# Mutating a helical minibinder against a Rhodococcus DUF222 protein

The site on this DUF222 domain-containing protein, from an unclassified Rhodococcus, posed a problem of mixed chemistry. Its helices presented leucine, valine, isoleucine and alanine beside a glutamate and several polar groups, so a binder had to cover a greasy surface while accommodating its polar neighbours.

Target sequence: MSGTAGELADALVEQHASIARAQFVEIDAVTTLYFERCDEDEKAGGNAAVQGEFANIEVAFVLSVTEYAATRMIALGCDLRLRLRRVSAAFASGKIDVGQATALSEVLANVSEGALDLIEKLLVEGAAGCSSWV

Starting minibinder: NRRRRRIRREIRELAREFARLRKRVSDSADARALRRRFLRVQRSDESEDTVFDLKITVIALEGLIRLQRRRRR

The two are predicted to dock like this:
């Protein structure tokens, strides 16, 4: 028979995982908005180098965050969608939160394409064992 | 404070582990980049986020060593 302290700890773990899943949905939505703006700019015949250039301002307004924070959200979202499938899956399932996903993206930016598959796998497995609760 | 002393101890232990792995890793652009990140993060602040970042950087270096050994065979 588990004690009340064990029940509270289990609930905290689940609530944090629920928050992480919601964070993923938000990042994924921001990413979709960015690509939609890129597609609109492409259809209008604009310069590919400036496609989606105003998406960060739109995200900042909608979410009431700084333009800098919006730019970072877009950068993370693009990295998860285009490069880091394992980090994306772990974040989507709530095994890691947005802070952890950001740190993993930044560390993996220091890894060449040839090493990426193995090192991403090891990092996601290791990150699942590291808790901000300690 | 007890929490801050624990964080400092963990950072020191991670630095020792990173140094041990650095002796085993073959020089490469990836190895140098991971070392630069470790040093930068180590000097940032004494927080749980820093400990997490250093831990995953250590794991990344271990992975690089494994990959280098596989490619030599």
């Amino acid at each position: 028979m588990s004690g009340t302290a064990g029940e509270l700890a289990d609930a905290l773990v689940e609530q944090h995982a629920s928050i992480a899943r919601a964070q993923f949905v938000e990042i994924d939505a921001v990413t979709t908005l960015y690509f939609e703006r890129c597609d609109e700019d492409e259809k209008a015949g604009g310069n590919a180098a400036v496609q989606g250039e105003f998406a960060n301002i739109e995200v900042a307004f909608v979410l009431s965050v700084t333009e800098y924070a919006a730019t970072r959200m877009i950068a993370l979202g693009c990295d998860l969608r285009l490069r880091l499938r394992r980090v994306s899956a772990a974040f989507a399932s709530g095994k890691i939160d947005v802070g952890q996903a950001t740190a993993l993206s930044e560390v993996l930016a220091n890894v060449s394409e040839g090493a990426l598959d193995l090192i991403e796998k090891l990092l996601v497995e290791g990150a699942a064992g590291c808790s901000s609760w300690v | 404070n007890r929490r801050r002393r624990r964080i400092r101890r963990e950072i020191r232990e991670l630095a020792r582990e990173f140094a041990r792995l650095r002796k085993r890793v073959s020089d490469s652009a990836d190895a140098r980049a991971l070392r630069r990140r470790f040093l930068r993060v180590q000097r940032s602040d004494e927080s749980e986020d820093t400990v997490f970042d250093l831990k995953i950087t250590v794991i990344a270096l271990e992975g690089l060593i494994r990959l280098q050994r596989r490619r030599r065979r």

All structures and outcomes below came from computation, and none was checked by experiment.

In the starting model, helix 3 of the 73-residue binder laid Phe52, Ile56, Ile59, Ala60, Arg66 and Leu67 along the target, while helix 2 contributed Asp30, Ala33 and Arg37. Every mutation was made in the binder, and each mutant was built on and compared with the parent, the best design at that point.

## Arg37Asp

Arg37Asp was a large loss for predicted binding. Arg37 had rested against target Glu106 and Val107, forming a salt bridge with the glutamate, whereas the mutant had no reliable pose. Aspartate probably sacrificed both reach and charge attraction.

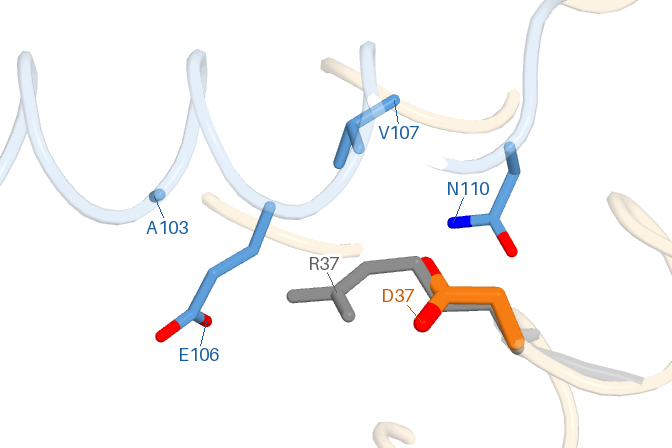
Arg37Asp overlaid on the parent pose, with the old side chain gray, the new one orange, and target Ala103, Glu106, Val107 and Asn110 blue. Dashes in these pictures mark polar contacts in a single prediction; the text goes by what most predictions agree on, which may be fewer bonds.

## Arg6Glu/Leu64Lys/Leu67Glu

Judged against the parent, the modelled hold of Arg6Glu/Leu64Lys/Leu67Glu was far looser. Leu67 had contacted target Ala115 and Leu64 had grazed Ile119, while Arg6 in helix 1 had no steady partner. No convincing complex emerged, possibly because charges now faced nonpolar surface.

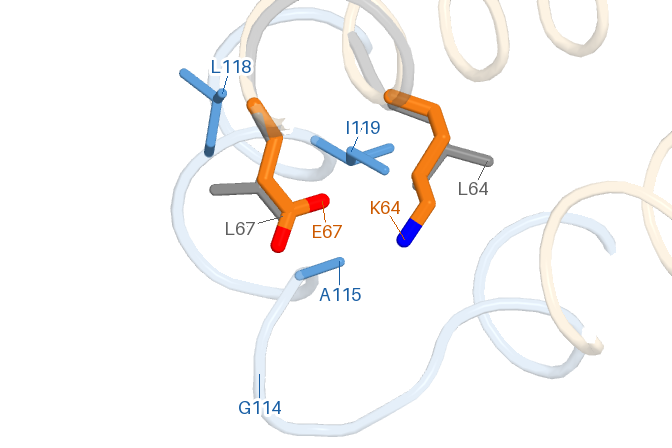
Leu67Glu and Leu64Lys on the parent pose, near target Ala115, Leu118 and Ile119.

## Arg4Met/Leu34Phe/Ile65Leu

Arg4Met/Leu34Phe/Ile65Leu was predicted to benefit binding, and this mutant became the parent. In helix 2, Leu34 had only brushed target Val107 and Asn110, but Phe34 settled against Val107, Val111 and Ile119. Binder Ala33 lost its contact with Asn110, and positions 4 and 65 had no steady contacts before or after. The larger ring plausibly filled a hydrophobic gap, although its contribution was not isolated here.

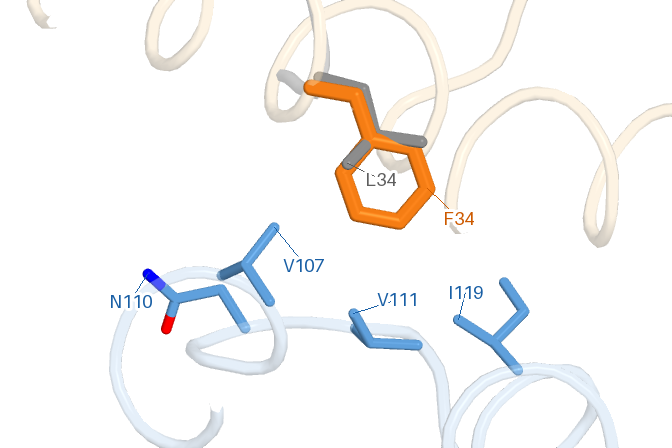
Leu34Phe beside target Val107, Asn110, Val111 and Ile119.

## Phe52Trp/Leu64Gly/Leu67Ala

Given Phe52Trp/Leu64Gly/Leu67Ala, the mutant was expected to fall short of the parent in binding. Trp52 kept the phenylalanine's contacts with target Gln100, Ala103 and Ala127, exchanging Trp133 for Leu104 and Cys130. Ala67 kept target Ala115 but lost Leu118, and binder Ile56 lost Val107. Gly64 still grazed Ile119. Thinner packing or a helix loosened by glycine could have been responsible.

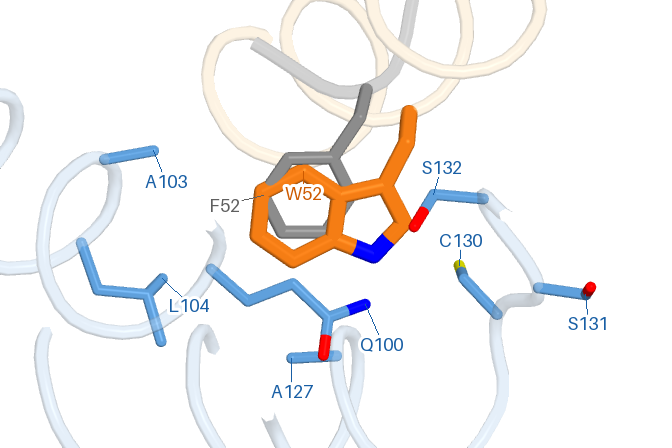
Phe52Trp among target Gln100, Ala103, Leu104, Ala127 and Cys130.

## Asp30Leu/Ile59Asp/Arg71Val

When Asp30Leu/Ile59Asp/Arg71Val was introduced, computed binding weakened sharply. Asp30 had hydrogen-bonded to target Ser112 and Arg71 to the Gly114 backbone, while Ile59 had covered Leu122 and Leu123. The mutant could not be placed reliably. A carboxylate facing two leucines seemed costly, though the lost hydrogen bonds may also have mattered.

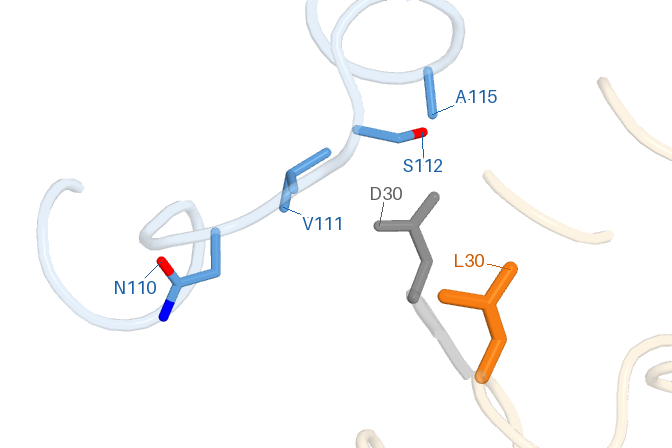
Asp30Leu on the parent pose, near target Val111, Ser112 and Ala115.

## Phe52Gln/Ala60Met/Arg66Glu

Phe52Gln/Ala60Met/Arg66Glu lowered predicted affinity relative to the parent. Of the ring's target partners, Gln52 retained only Trp133. Met60 added Val107 and Ile119 to the alanine's contact with Leu123, and position 66 shifted from Leu122 to Leu118. Binder Arg37 also lost its salt bridge, so the added packing apparently failed to cover the losses.

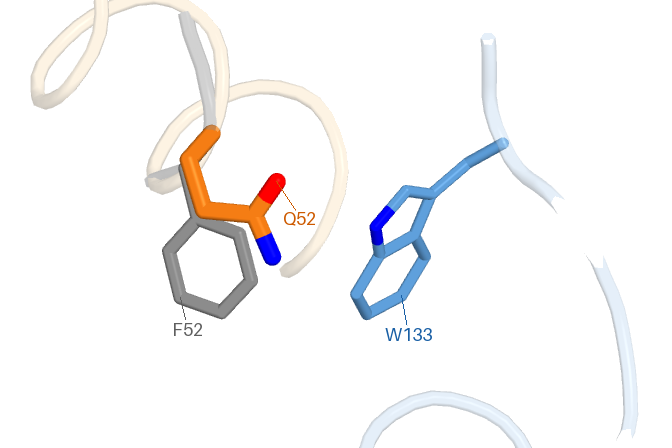
Phe52Gln beside target Trp133, with the parent laid onto the mutant's pose.

## Phe52Leu

Phe52Leu alone was a large loss for modelled binding. Leucine still touched target Ala103 and Trp133 but no longer reached Gln100 or Ala127, suggesting that the broad ring supplied more than hydrophobicity. The Gln52 mutant had fallen less, perhaps cushioned by its other mutations.

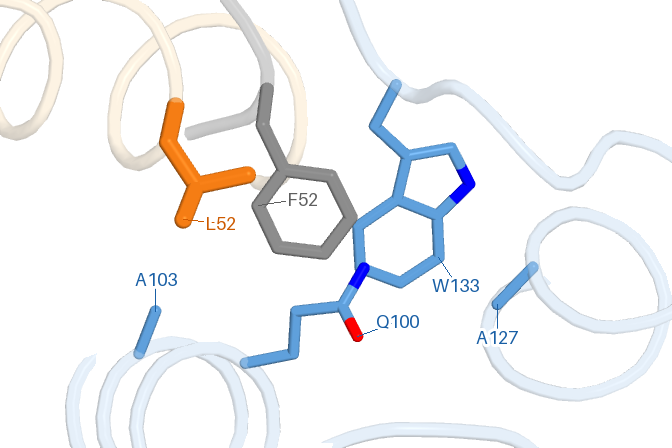
Phe52Leu among target Gln100, Ala103, Ala127 and Trp133.

## Asp30Met

The predicted hold of Asp30Met was firmer than the parent's, and it was carried forward. Methionine gave up the hydrogen bonds to target Ser112 and lay against Val111 and Ala115. Elsewhere, binder Ala33 regained Asn110, Leu67 took over target Ile119 from Phe34, and Arg71 lost its hydrogen bond. Nonpolar packing seemed more valuable here than the polar bonds. The earlier Leu30 had been no clean test, since it came with Ile59Asp and Arg71Val.

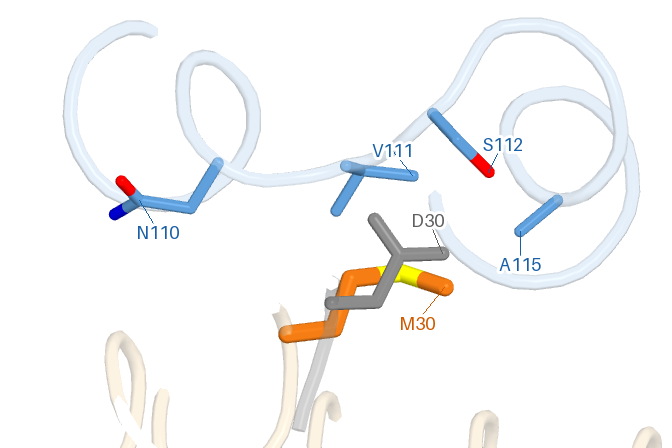
Asp30Met beside target Asn110, Val111, Ser112 and Ala115.

## Ala33Leu/Phe52Leu/Ile56Arg

Ala33Leu/Phe52Leu/Ile56Arg was predicted to be highly detrimental to binding, and gave no dependable pose. Ala33 had touched target Asn110, and Ile56 had nestled among Ala103, Leu104 and Val107. Arginine probably suited that nonpolar patch poorly, but Phe52Leu had already been costly alone.

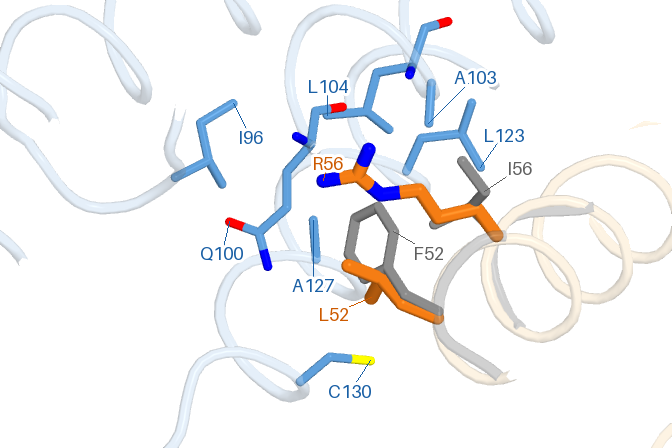
Ile56Arg and Phe52Leu on the parent pose, near target Gln100, Ala103, Leu104 and Ala127.

## Arg37Met

With Arg37Met, binding was expected to fall far short of the parent's. No credible arrangement replaced the one in which arginine met target Glu106 and Val107. Methionine offered a long chain without a charge, pointing to the salt bridge as the missing ingredient.

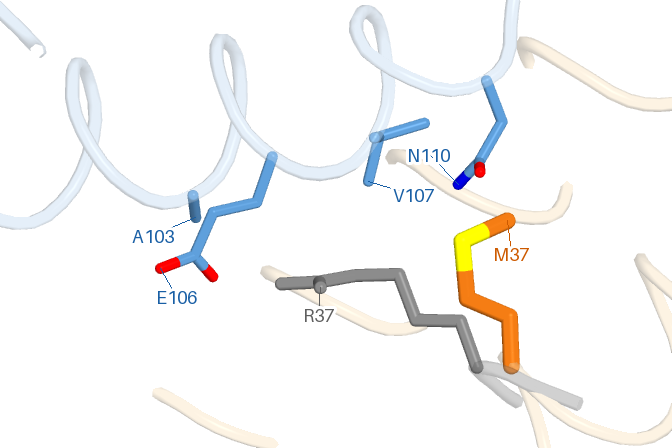
Arg37Met on the parent pose, near target Glu106 and Val107.

## Phe34His/Asp53Ala/Ile59Gln

Introducing Phe34His/Asp53Ala/Ile59Gln greatly weakened computed binding and left the pose uncertain. Phe34 had contacted target Val111, and Ile59 had met Leu122, Leu123 and Gly126. Making both more polar presumably outweighed any relief from removing helix 3's Asp53, which had sat near the like-charged target Glu106.

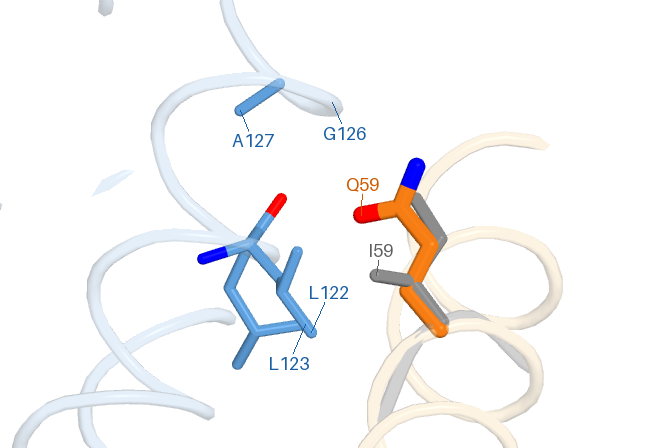
Ile59Gln on the parent pose, near target Leu122, Leu123 and Gly126.

## Arg3Lys/Asp53Asn/Leu64Asp

Arg3Lys/Asp53Asn/Leu64Asp neither raised nor lowered predicted affinity appreciably, so the parent stayed. Asn53 removed the like-charge pairing with target Glu106 and skimmed Ala103. Asp64 grazed target Ile119 as leucine had, and position 3 still lacked a steady partner. These positions appeared peripheral, unless opposing effects cancelled.

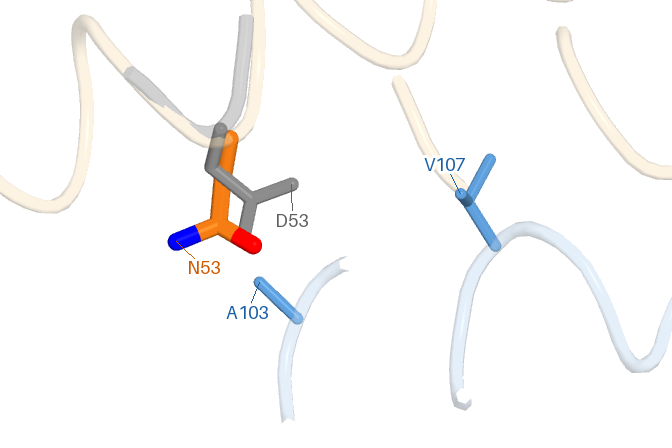
Asp53Asn beside target Ala103 and Val107.

## Arg37Lys/Ile56Met/Leu64Met

Arg37Lys/Ile56Met/Leu64Met was a large loss for predicted binding, with no trustworthy complex. Lysine kept the charge but may have missed arginine's geometry at target Glu106, or methionine may have fitted Ala103, Leu104 and Val107 less well than Ile56. Leu64 had made only marginal contact. The effects could not be separated.

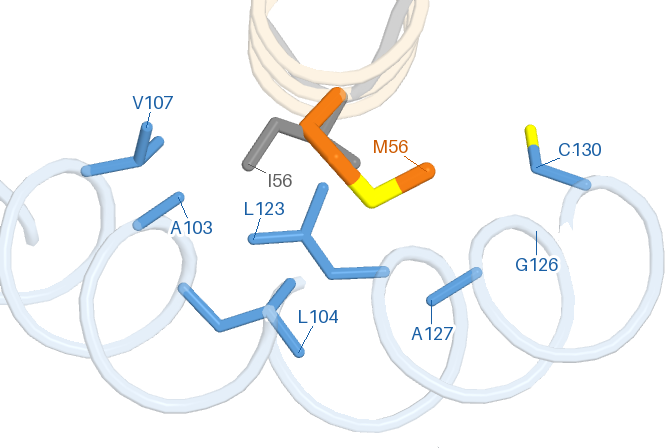
Ile56Met on the parent pose, near target Ala103, Leu104, Val107 and Leu123.

## Phe34Ile

Against the parent, the modelled hold of Phe34Ile was far looser. The ring had leaned on target Val111, and the mutant found no settled pose. A shorter, branched side chain may have lacked the reach, although that contact hardly explained the size of the drop.

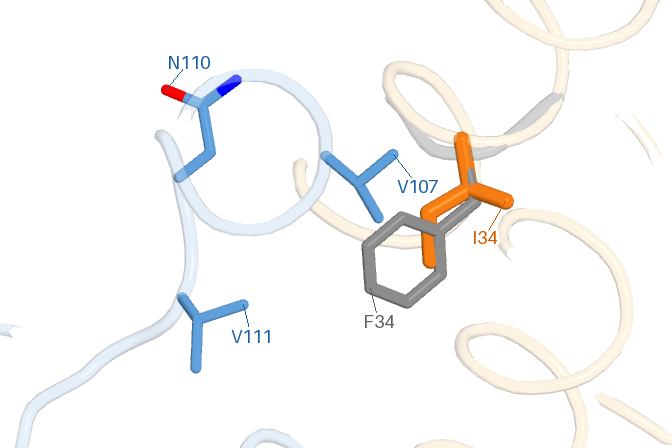
Phe34Ile beside target Val107, Asn110 and Val111.

## Arg37Asp/Ile59Leu/Leu67Phe

Arg37Asp/Ile59Leu/Leu67Phe was predicted to harm binding severely, and its placement was unreliable. Aspartate opposite target Glu106 had already been damaging alone. That obscured any effect of reshaping position 59, previously against target Leu122, Leu123 and Gly126, or position 67, previously against Ala115, Leu118 and Ile119.

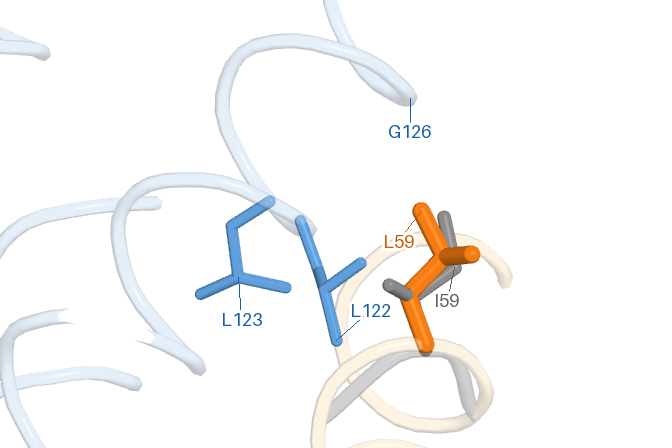
Ile59Leu on the parent pose, near target Leu122, Leu123 and Gly126.

## Ala33Arg/Ala60Gly/Arg66Tyr

Given Ala33Arg/Ala60Gly/Arg66Tyr, the mutant was expected to bind far less well than the parent. Ala33 had met target Asn110, Ala60 had skimmed Val107, Ile119 and Leu123, and Arg66 had lain across Leu118 and Leu122. Crowding at position 33 or helix destabilization by glycine was plausible, but no clear pose was available to decide.

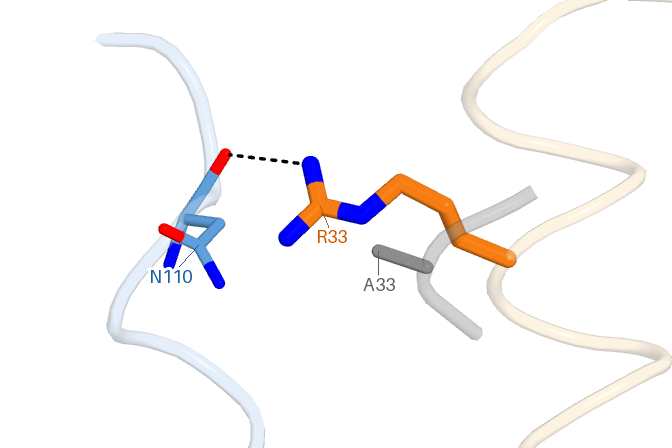
Ala33Arg beside target Asn110.

## Arg37Val

When Arg37Val was introduced, computed binding weakened greatly and the pose became ill-defined. Short, neutral valine could not replace the salt bridge to target Glu106, consistent with the aspartate and methionine results.

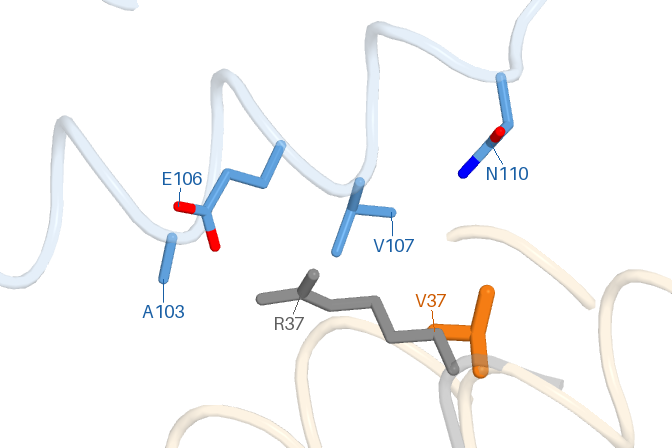
Arg37Val on the parent pose, near target Glu106 and Val107.

## Asp53Arg

Asp53Arg left predicted affinity about level with the parent's and was not kept. Arg53 turned the like-charge pairing with target Glu106 into a salt bridge and contacted Ala103, but it also approached the target's Arg72. One repulsion may have replaced another.

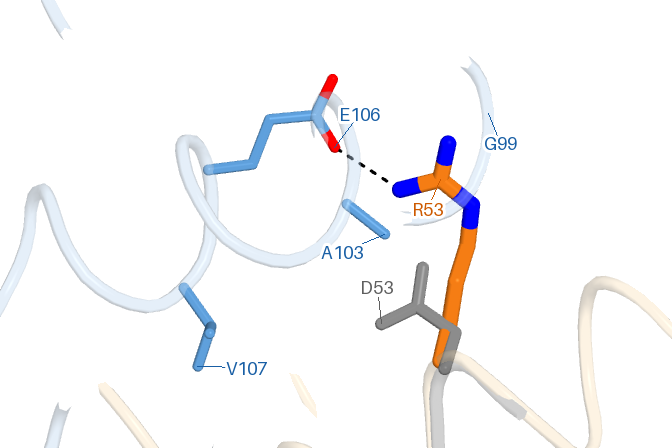
Asp53Arg beside target Gly99, Ala103, Glu106 and Val107.

## The resulting design

The best design carried Arg4Met/Asp30Met/Leu34Phe/Ile65Leu and was predicted to bind far better than the start.

Final sequence: NRRMRRIRREIRELAREFARLRKRVSDSAMARAFRRRFLRVQRSDESEDTVFDLKITVIALEGLLRLQRRRRR

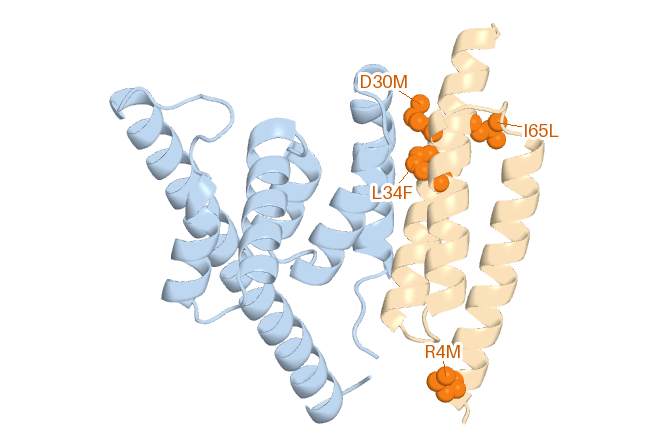
The final complex, with the target pale blue, the binder pale orange and side chains differing from the start as orange spheres.

## What this target wanted

On binder helix 2, the predictions favored arginine at 37 to pair with target Glu106, phenylalanine at 34 against Val111, and methionine at 30 against Val111 and Ala115. On helix 3, they favored phenylalanine at 52, spanning target Gln100, Ala103, Ala127 and Cys130. Single mutations supported each of these choices.

Evidence for the remaining positions came only from combined mutations. It leaned toward keeping isoleucine at 56 and 59 and leucine at 67 over the target's nonpolar surface, small alanines at 33 and 60, and Arg66 across target Leu118 and Leu122. Binder positions 53 and, less certainly, 64 appeared tolerant.

The predictions argued against replacing Arg37, exchanging either phenylalanine for a smaller aliphatic residue and, more tentatively, putting polar or charged side chains at 56, 59 or 67 or glycine within helix 3.